# Substitutions in a minibinder against a PrcB C-terminal domain-containing protein

The target was a PrcB C-terminal domain-containing protein from Flavobacteriales.

Target sequence: MNKKHTFYFGFVLTTIIGLQACGTTNEVLDEKPSEVIVEVMDVAFKNVASGNLQGDGAEGINEGGVVINSQEEWTSLMTKMNSVNEAVKEQSIDFNNTTVLAYFDQIRGSGGYTVEFASVSQTSKSIQVQIKRTASDGNDIEIMTQPYSIVFIEKTDKTVVFINQ

Starting binder sequence: SLEVIALTKQGRDYELILSIDRDGPPSIVLIVLQDDTQKTLEYSDDRISPKINRIDGNDVVVDVFDEDGDYRTVTFDLSEIQQ

Modelled complex:
Amino acid sequence: MNKKHTFYFGFVLTTIIGLQACGTTNEVLDEKPSEVIVEVMDVAFKNVASGNLQGDGAEGINEGGVVINSQEEWTSLMTKMNSVNEAVKEQSIDFNNTTVLAYFDQIRGSGGYTVEFASVSQTSKSIQVQIKRTASDGNDIEIMTQPYSIVFIEKTDKTVVFINQ
Amino acid sequence: SLEVIALTKQGRDYELILSIDRDGPPSIVLIVLQDDTQKTLEYSDDRISPKINRIDGNDVVVDVFDEDGDYRTVTFDLSEIQQ
């Protein structure tokens, strides 16, 4: 309701040119924001290994996803996983054509927990990995475990995003 | 499934991934990928069907539905992950 209805003389304004600075100084090309829903395509994956580490955390592997694109990285992971008990036999992998994805759960107070790859998908920018956790049914032996799962996919240099399901 | 949006803002390319995190109490998760850097914004909500409504500047507006079809709106602020 408080509106300015004042007519003004049109010649205020030699000095109007406050515009002179505003209109012309910001010609930097900021593109407008744009947004596009992107197509998400399934990616085939194959299980390599899964199980539970039982070294009570001494393997030194944090919860989370790992992306492995070289033999050096693969051997490093295998060394850690096998540093307390023999957890997995190291396989020969063709890293010219293969990327390995691994996911490690938190350390659990009992057996009966698992993690698995529920799906792998891609967009032009990233790989999306959905991880499914299964909790024990409550009748499991109280030992410390760290569930894990390892899969491989076709070689990629895209950023991999691990998503809890 | 996942809902993914490509966003270009001020010459930078982002990928926004909307998901539900069910590890523990349910939450709605917006994962923001920028220049190989990943940041996560999270909002605790027991609704099960999030959907992006719109993006207004830095606001990502998400509608979240329950099993009865009732919903509410949650807004993620992209400025929280810049700098």
């Amino acid at each position: 309701m408080n509106k300015k209805h004042t007519f003004y003389f049109g010649f205020v304004l030699t000095t109007i040119i406050g515009l002179q600075a505003c209109g012309t100084t910001n010609e930097v090309l900021d593109e407008k924001p744009s947004e596009v829903i992107v197509e998400v395509m399934d990616v085939a994956f194959k299980n390599v290994a899964s199980g539970n580490l039982q070294g009570d955390g001494a393997e030194g592997i944090n919860e989370g996803g790992v992306v492995i694109n070289s033999q050096e990285e693969w051997t490093s992971l295998m060394t850690k996983m096998n540093s307390v008990n023999e957890a997995v036999k190291e396989q020969s992998i063709d890293f010219n054509n293969t990327t390995v994805l691994a996911y490690f759960d938190q350390i659990r107070g009992s057996g009966g927990y698992t993690v698995e790859f529920a799906s792998v998908s891609q967009t032009s920018k990233s790989i999306q990995v959905q991880i499914k956790r299964t909790a024990s049914d409550g009748n499991d032996i109280e030992i410390m475990t760290q569930p894990y799962s390892i899969v491989f996919i076709e070689k990629t240099d895209k950023t991999v995003v691990f998503i809890n399901q | 499934s996942l809902e993914v949006i490509a966003l270009t803002k001020q010459g930078r390319d982002y990928e926004l991934i909307l998901s539900i995190d069910r590890d523990g109490p349910p939450s709605i998760v917006l994962i923001v990928l920028q220049d190989d850097t990943q940041k996560t914004l999270e909002y605790s909500d027991d609704r099960i069907s999030p959907k992006i409504n719109r993006i207004d500047g830095n606001d990502v507006v998400v509608d979240v539905f329950d099993e009865d079809g009732d919903y509410r709106t949650v807004t993620f602020d992209l400025s929280e992950i810049q700098q």

All structures and binding changes described here were predicted by computation, and none was confirmed by measurement.

Trial 1. Y14->S and I31->L in the starting binder, the first template, were predicted to diminish binding greatly. Binder I31, on strand 3, had rested against the target's hydrophobic V161 and I163, while Y14, on strand 2, had no stable target contact. The variant could not be placed reliably. Leucine's different branching may have fitted poorly, or losing the aromatic ring may have unsettled the binder's fold.

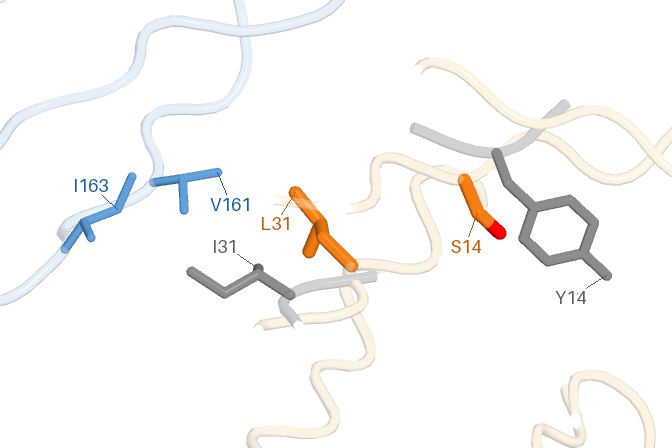
I31->L and Y14->S overlaid on the template's pose near target V161 and I163, with old side chains gray, new ones orange and target residues blue. These views use one predicted model apiece and draw its polar contacts as dashes; the text counts only contacts that most of the models share.

Trial 2. With L7->T and L33->D, predicted binding was far weaker. Binder L7, on strand 1, had grazed target S34 and E35, and L33, on strand 3, had packed against target T159. Again no dependable binding pose emerged. Both substitutions made a hydrophobic position polar, and burying aspartate's charge could have been especially costly. The template stayed.

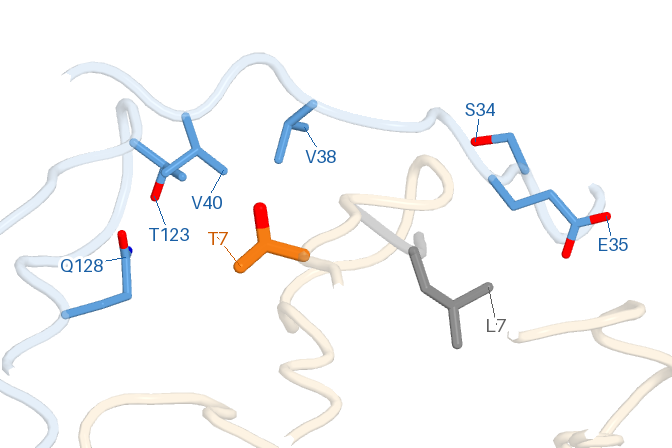
L7->T overlaid on the template's pose, with target S34, E35, V38, V40, T123 and Q128.

Trial 3. R22->K and D36->E, both in loops, underperformed badly in silico and were dropped. Binder R22 had lain against target Q165, but lysine found no lasting partner. D36 had hydrogen-bonded to target T159, whereas the longer glutamate only packed there. Binder D21 also lost target N164, and binder E15 lost target K125. Charges were preserved, so side-chain length and shape probably mattered.

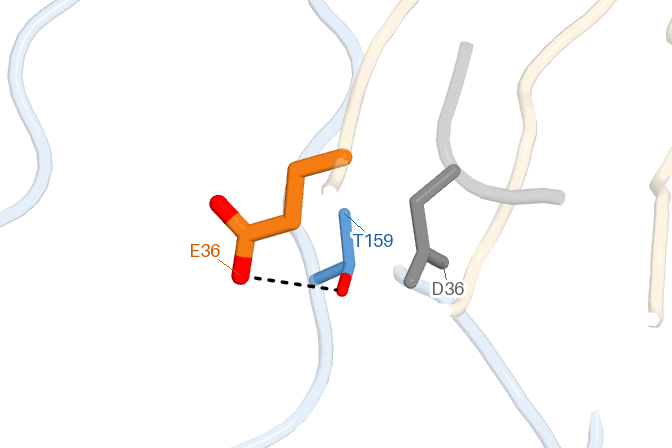
D36->E beside target T159.

Trial 4. R22->K paired with L33->Y was predicted to bind much worse, leaving the template unchanged. This time lysine kept its contact with target Q165. Tyrosine retained leucine's packing on target T159, added a hydrogen bond to it and reached target K125. However, the binder shifted, and its D21 again lost target N164. The bulky ring may have won local contacts at the expense of overall fit.

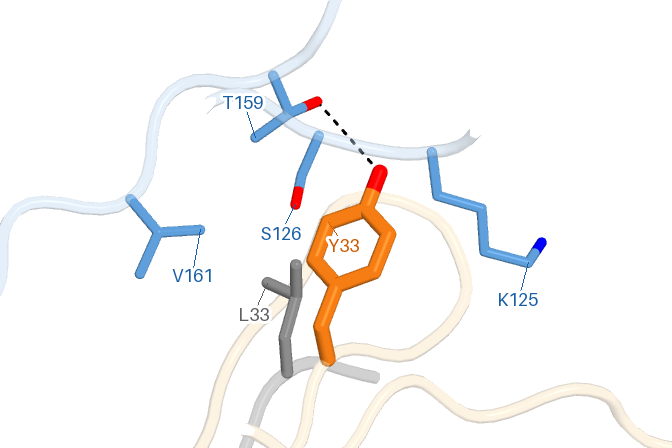
L33->Y with target K125, S126, T159 and V161.

Trial 5. E15->D and I55->A gave much lower predicted affinity and were discarded. On binder strand 2, aspartate preserved glutamate's hydrogen bonding to target T123 and S126 but no longer packed against T123. On strand 5, alanine only brushed target E35, where isoleucine had packed. Binder D21 lost target N164 too. Shortening these side chains plausibly left the interface looser.

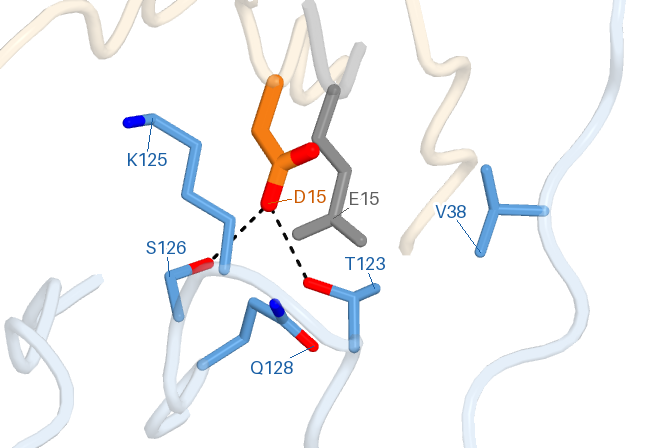
E15->D with target V38, T123, K125, S126 and Q128.

Trial 6. D13->E and D35->L were predicted to boost binding. Binder D13, on strand 2, had scarcely reached target K125, but the longer glutamate formed a salt bridge with it. Loop residue D35 had lacked a regular partner, and leucine packed on that same lysine. A lysine offers a charged tip and a hydrocarbon stem, so either substitution could have helped. As the pose shifted, binder I17 gained packing on target Q128 and binder S19 a hydrogen bond to target Q130, though some contacts went, including binder T8's backbone bond to target S34. This variant became the template.

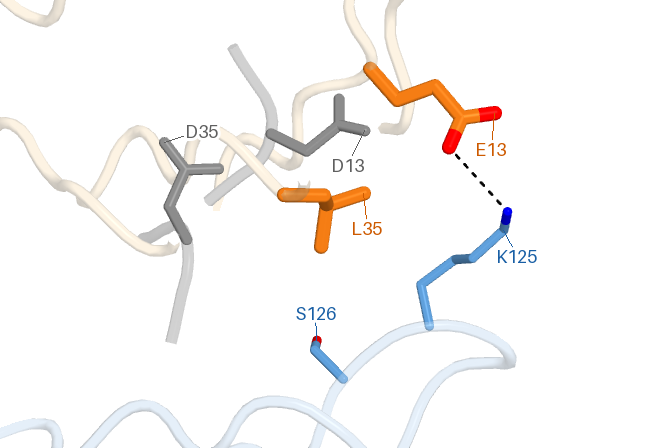
D35->L and D13->E with target K125 and S126.

Trial 7. With L2->Y and R54->Y, the binder was predicted to bind far worse than the new template, which was kept. Binder L2, on strand 1, had sat against target V40, Q128 and Q130. Tyrosine instead packed on S121, Q128 and I163 and hydrogen-bonded to the Q130 backbone. The binder moved, losing hydrogen bonds from its S19 to target Q130 and from its Q38 to target T159. Position 54, on strand 5, had no persistent target contact either way, so an oversized ring at position 2 was the more visible suspect.

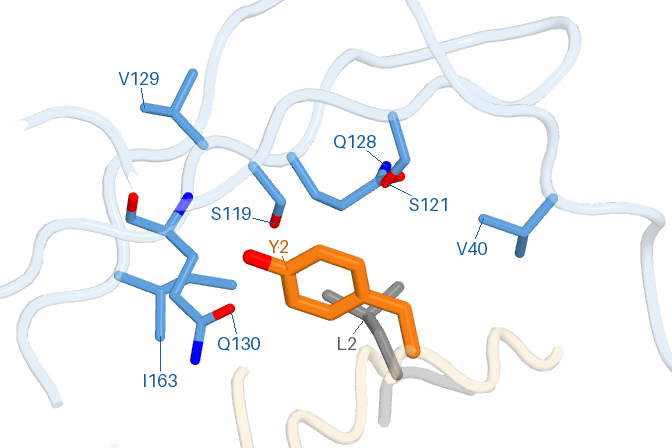
L2->Y among target V40, S119, S121, Q128, V129, Q130 and I163.

Trial 8. L18->I and P50->A outperformed the template in silico and were carried forward. Neither binder position, on strands 2 and 5 respectively, engaged the target steadily before or after. The pose shifted and binder I52 came to rest on target E35. The effect was presumably indirect: isoleucine favors strands, and replacing proline restores a backbone NH.

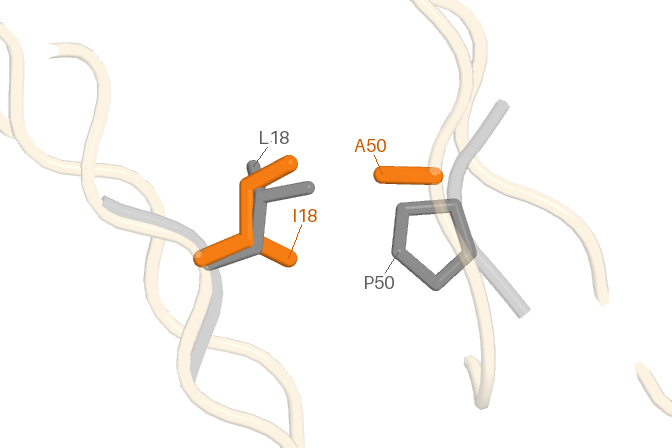
L18->I and P50->A, with no target residue near enough to draw.

Trial 9. I20->V and I55->L left predicted binding essentially unchanged, so the template stood. At binder position 20, on strand 2, valine skimmed target Q165 as isoleucine had. Leucine at 55 kept the packing on target P33 but gave up E35. That contact therefore seemed dispensable here, at least with a hydrophobic side chain of equal size in place.

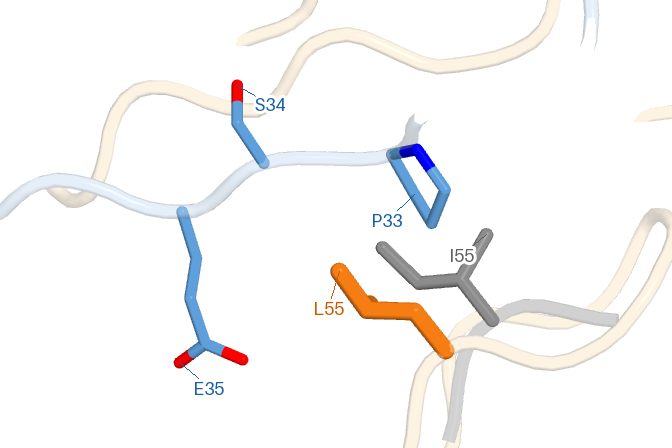
I55->L with target P33, S34 and E35.

Trial 10. With K9->V and Q34->N, predicted affinity was higher, and the variant became the template. Binder K9, on strand 1, had no consistent partner, and valine only lightly touched target P33. Position 34, on strand 3, made no stable target contact in either form. Binder E3 gained packing on target I37 and binder T8 a hydrogen bond to target S34, while the salt bridge from binder E13 to target K125 disappeared. Valine's preference for strands may have steadied strand 1, but its effect was not tested alone.

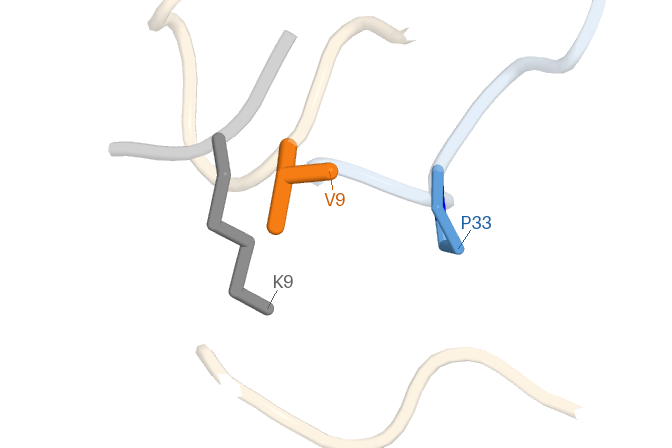
K9->V near target P33.

Trial 11. S1->H and G11->N performed about as well as the template in silico and were not adopted. Binder S1 had slight contact with target Q130, which histidine did not maintain, and loop position 11 stayed without a steady partner. Binder E3 lost target I37 at no evident cost. Both substituted positions appeared peripheral.

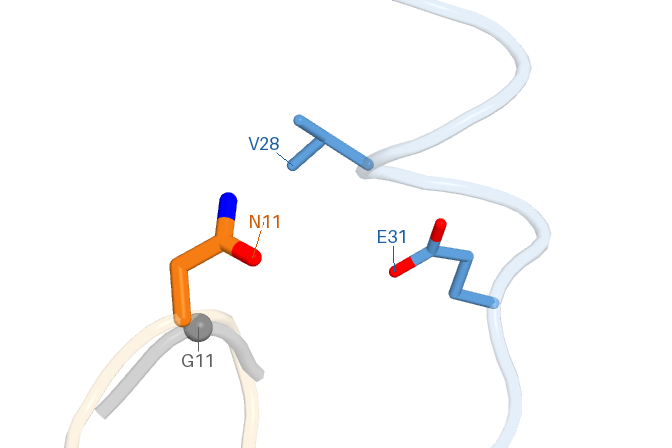
G11->N with target V28 and E31.

Trial 12. I5->V and Q10->G made little difference to predicted affinity, and the template remained. On binder strand 1, valine packed on target E35 as isoleucine had, suggesting that a smaller beta-branched residue sufficed. Loop position 10 had no firm target contact before or after. A shifted pose and the loss of binder T8's hydrogen bond to target S34 were tolerated.

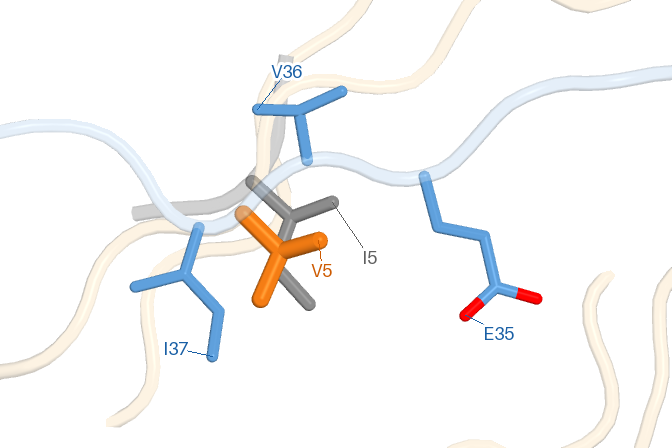
I5->V with target E35, V36 and I37.

Trial 13. L2->E and I28->R were predicted to diminish binding sharply and were set aside. Binder L2 had packed against target Q128, while I28, on strand 3, had only grazed target Q165. No convincing pose was found for the variant. Glutamate may have suited leucine's packing site poorly, or arginine may have disturbed the binder's own hydrophobic packing.

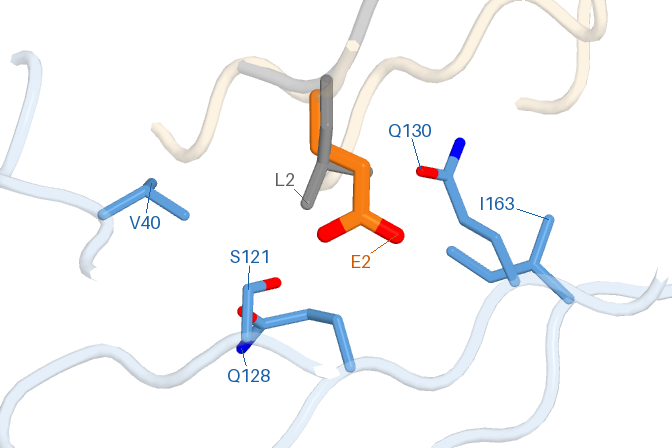
L2->E overlaid on the template's pose, with target V40, S121, Q128, Q130 and I163.

Trial 14. With I20->K and I31->P, predicted binding was comparable to the template's, which was retained. Lysine at binder position 20 brushed target Q130 as well as Q165. Proline, usually disruptive in a strand, preserved isoleucine's packing on target V161 and I163, although binder E3 lost target I37. Position 31 thus did not strictly need isoleucine, a reason not to blame trial 1 on I31->L alone.

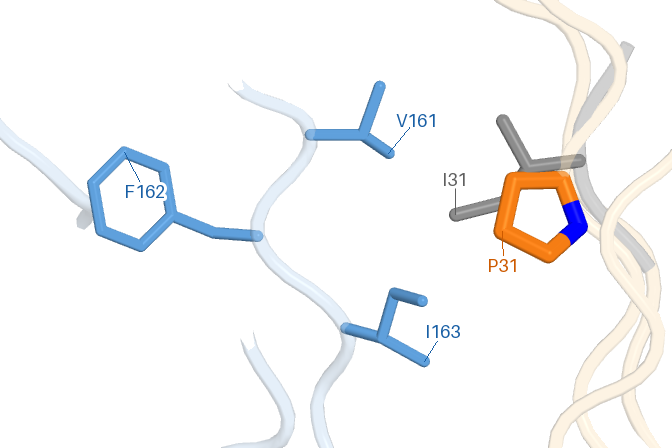
I31->P with target V161, F162 and I163.

Trial 15. S1->Y and V9->M were predicted to bind about equally to the template and were not kept. Like the binder residues they replaced, tyrosine hardly touched target Q130 and methionine hardly touched target P33. The salt bridge from binder E13 to target K125 returned and binder I55 gained target S34, while binder T8 lost its hydrogen bond to S34. These exchanges may simply have balanced out.

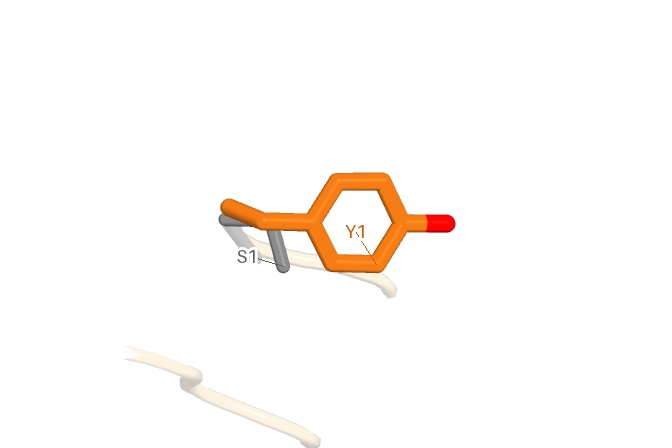
S1->Y, with no target residue close enough to draw.

The best design was the template from trial 10, carrying K9->V, D13->E, L18->I, Q34->N, D35->L and P50->A. It was predicted to bind far better than the starting binder, with a confidently modelled interface.

Final binder sequence: SLEVIALTVQGREYELIISIDRDGPPSIVLIVLNLDTQKTLEYSDDRISAKINRIDGNDVVVDVFDEDGDYRTVTFDLSEIQQ

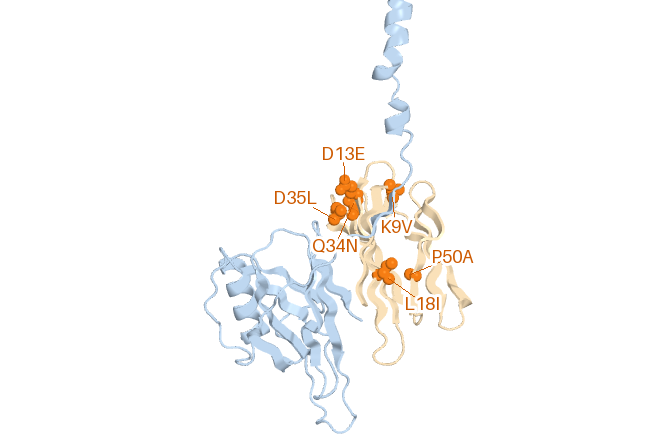
The whole final complex, with the target pale blue, the binder pale orange and side chains that differ from the start as orange spheres.

The predictions favored a binder that paired strands with this target, with binder V4, A6 and T8 making backbone hydrogen bonds to target V38, V36 and S34. Hydrophobic side chains did much of the packing: binder I17, V29, I31 and L33 covered the patch formed by target V161 and I163, L2 met target Q128, and I5, L7, I52 and I55 lay against target E35. Polar side chains supplied hydrogen bonds, from binder E15 to target T123 and S126, S19 to target Q130 and Q165, and Q38 to target T159. At target K125, binder L35's packing persisted while the salt bridge came and went.

The predictions also favored keeping leucine at binder positions 2 and 33, where variants with an acid or a tyrosine fared much worse, and avoiding the combined shortening of E15 and I55. Positions 1, 5, 10, 11 and 20 tolerated change, and strand-friendly residues away from the interface may have helped. Because every substitution came with a partner, these preferences remained inferences.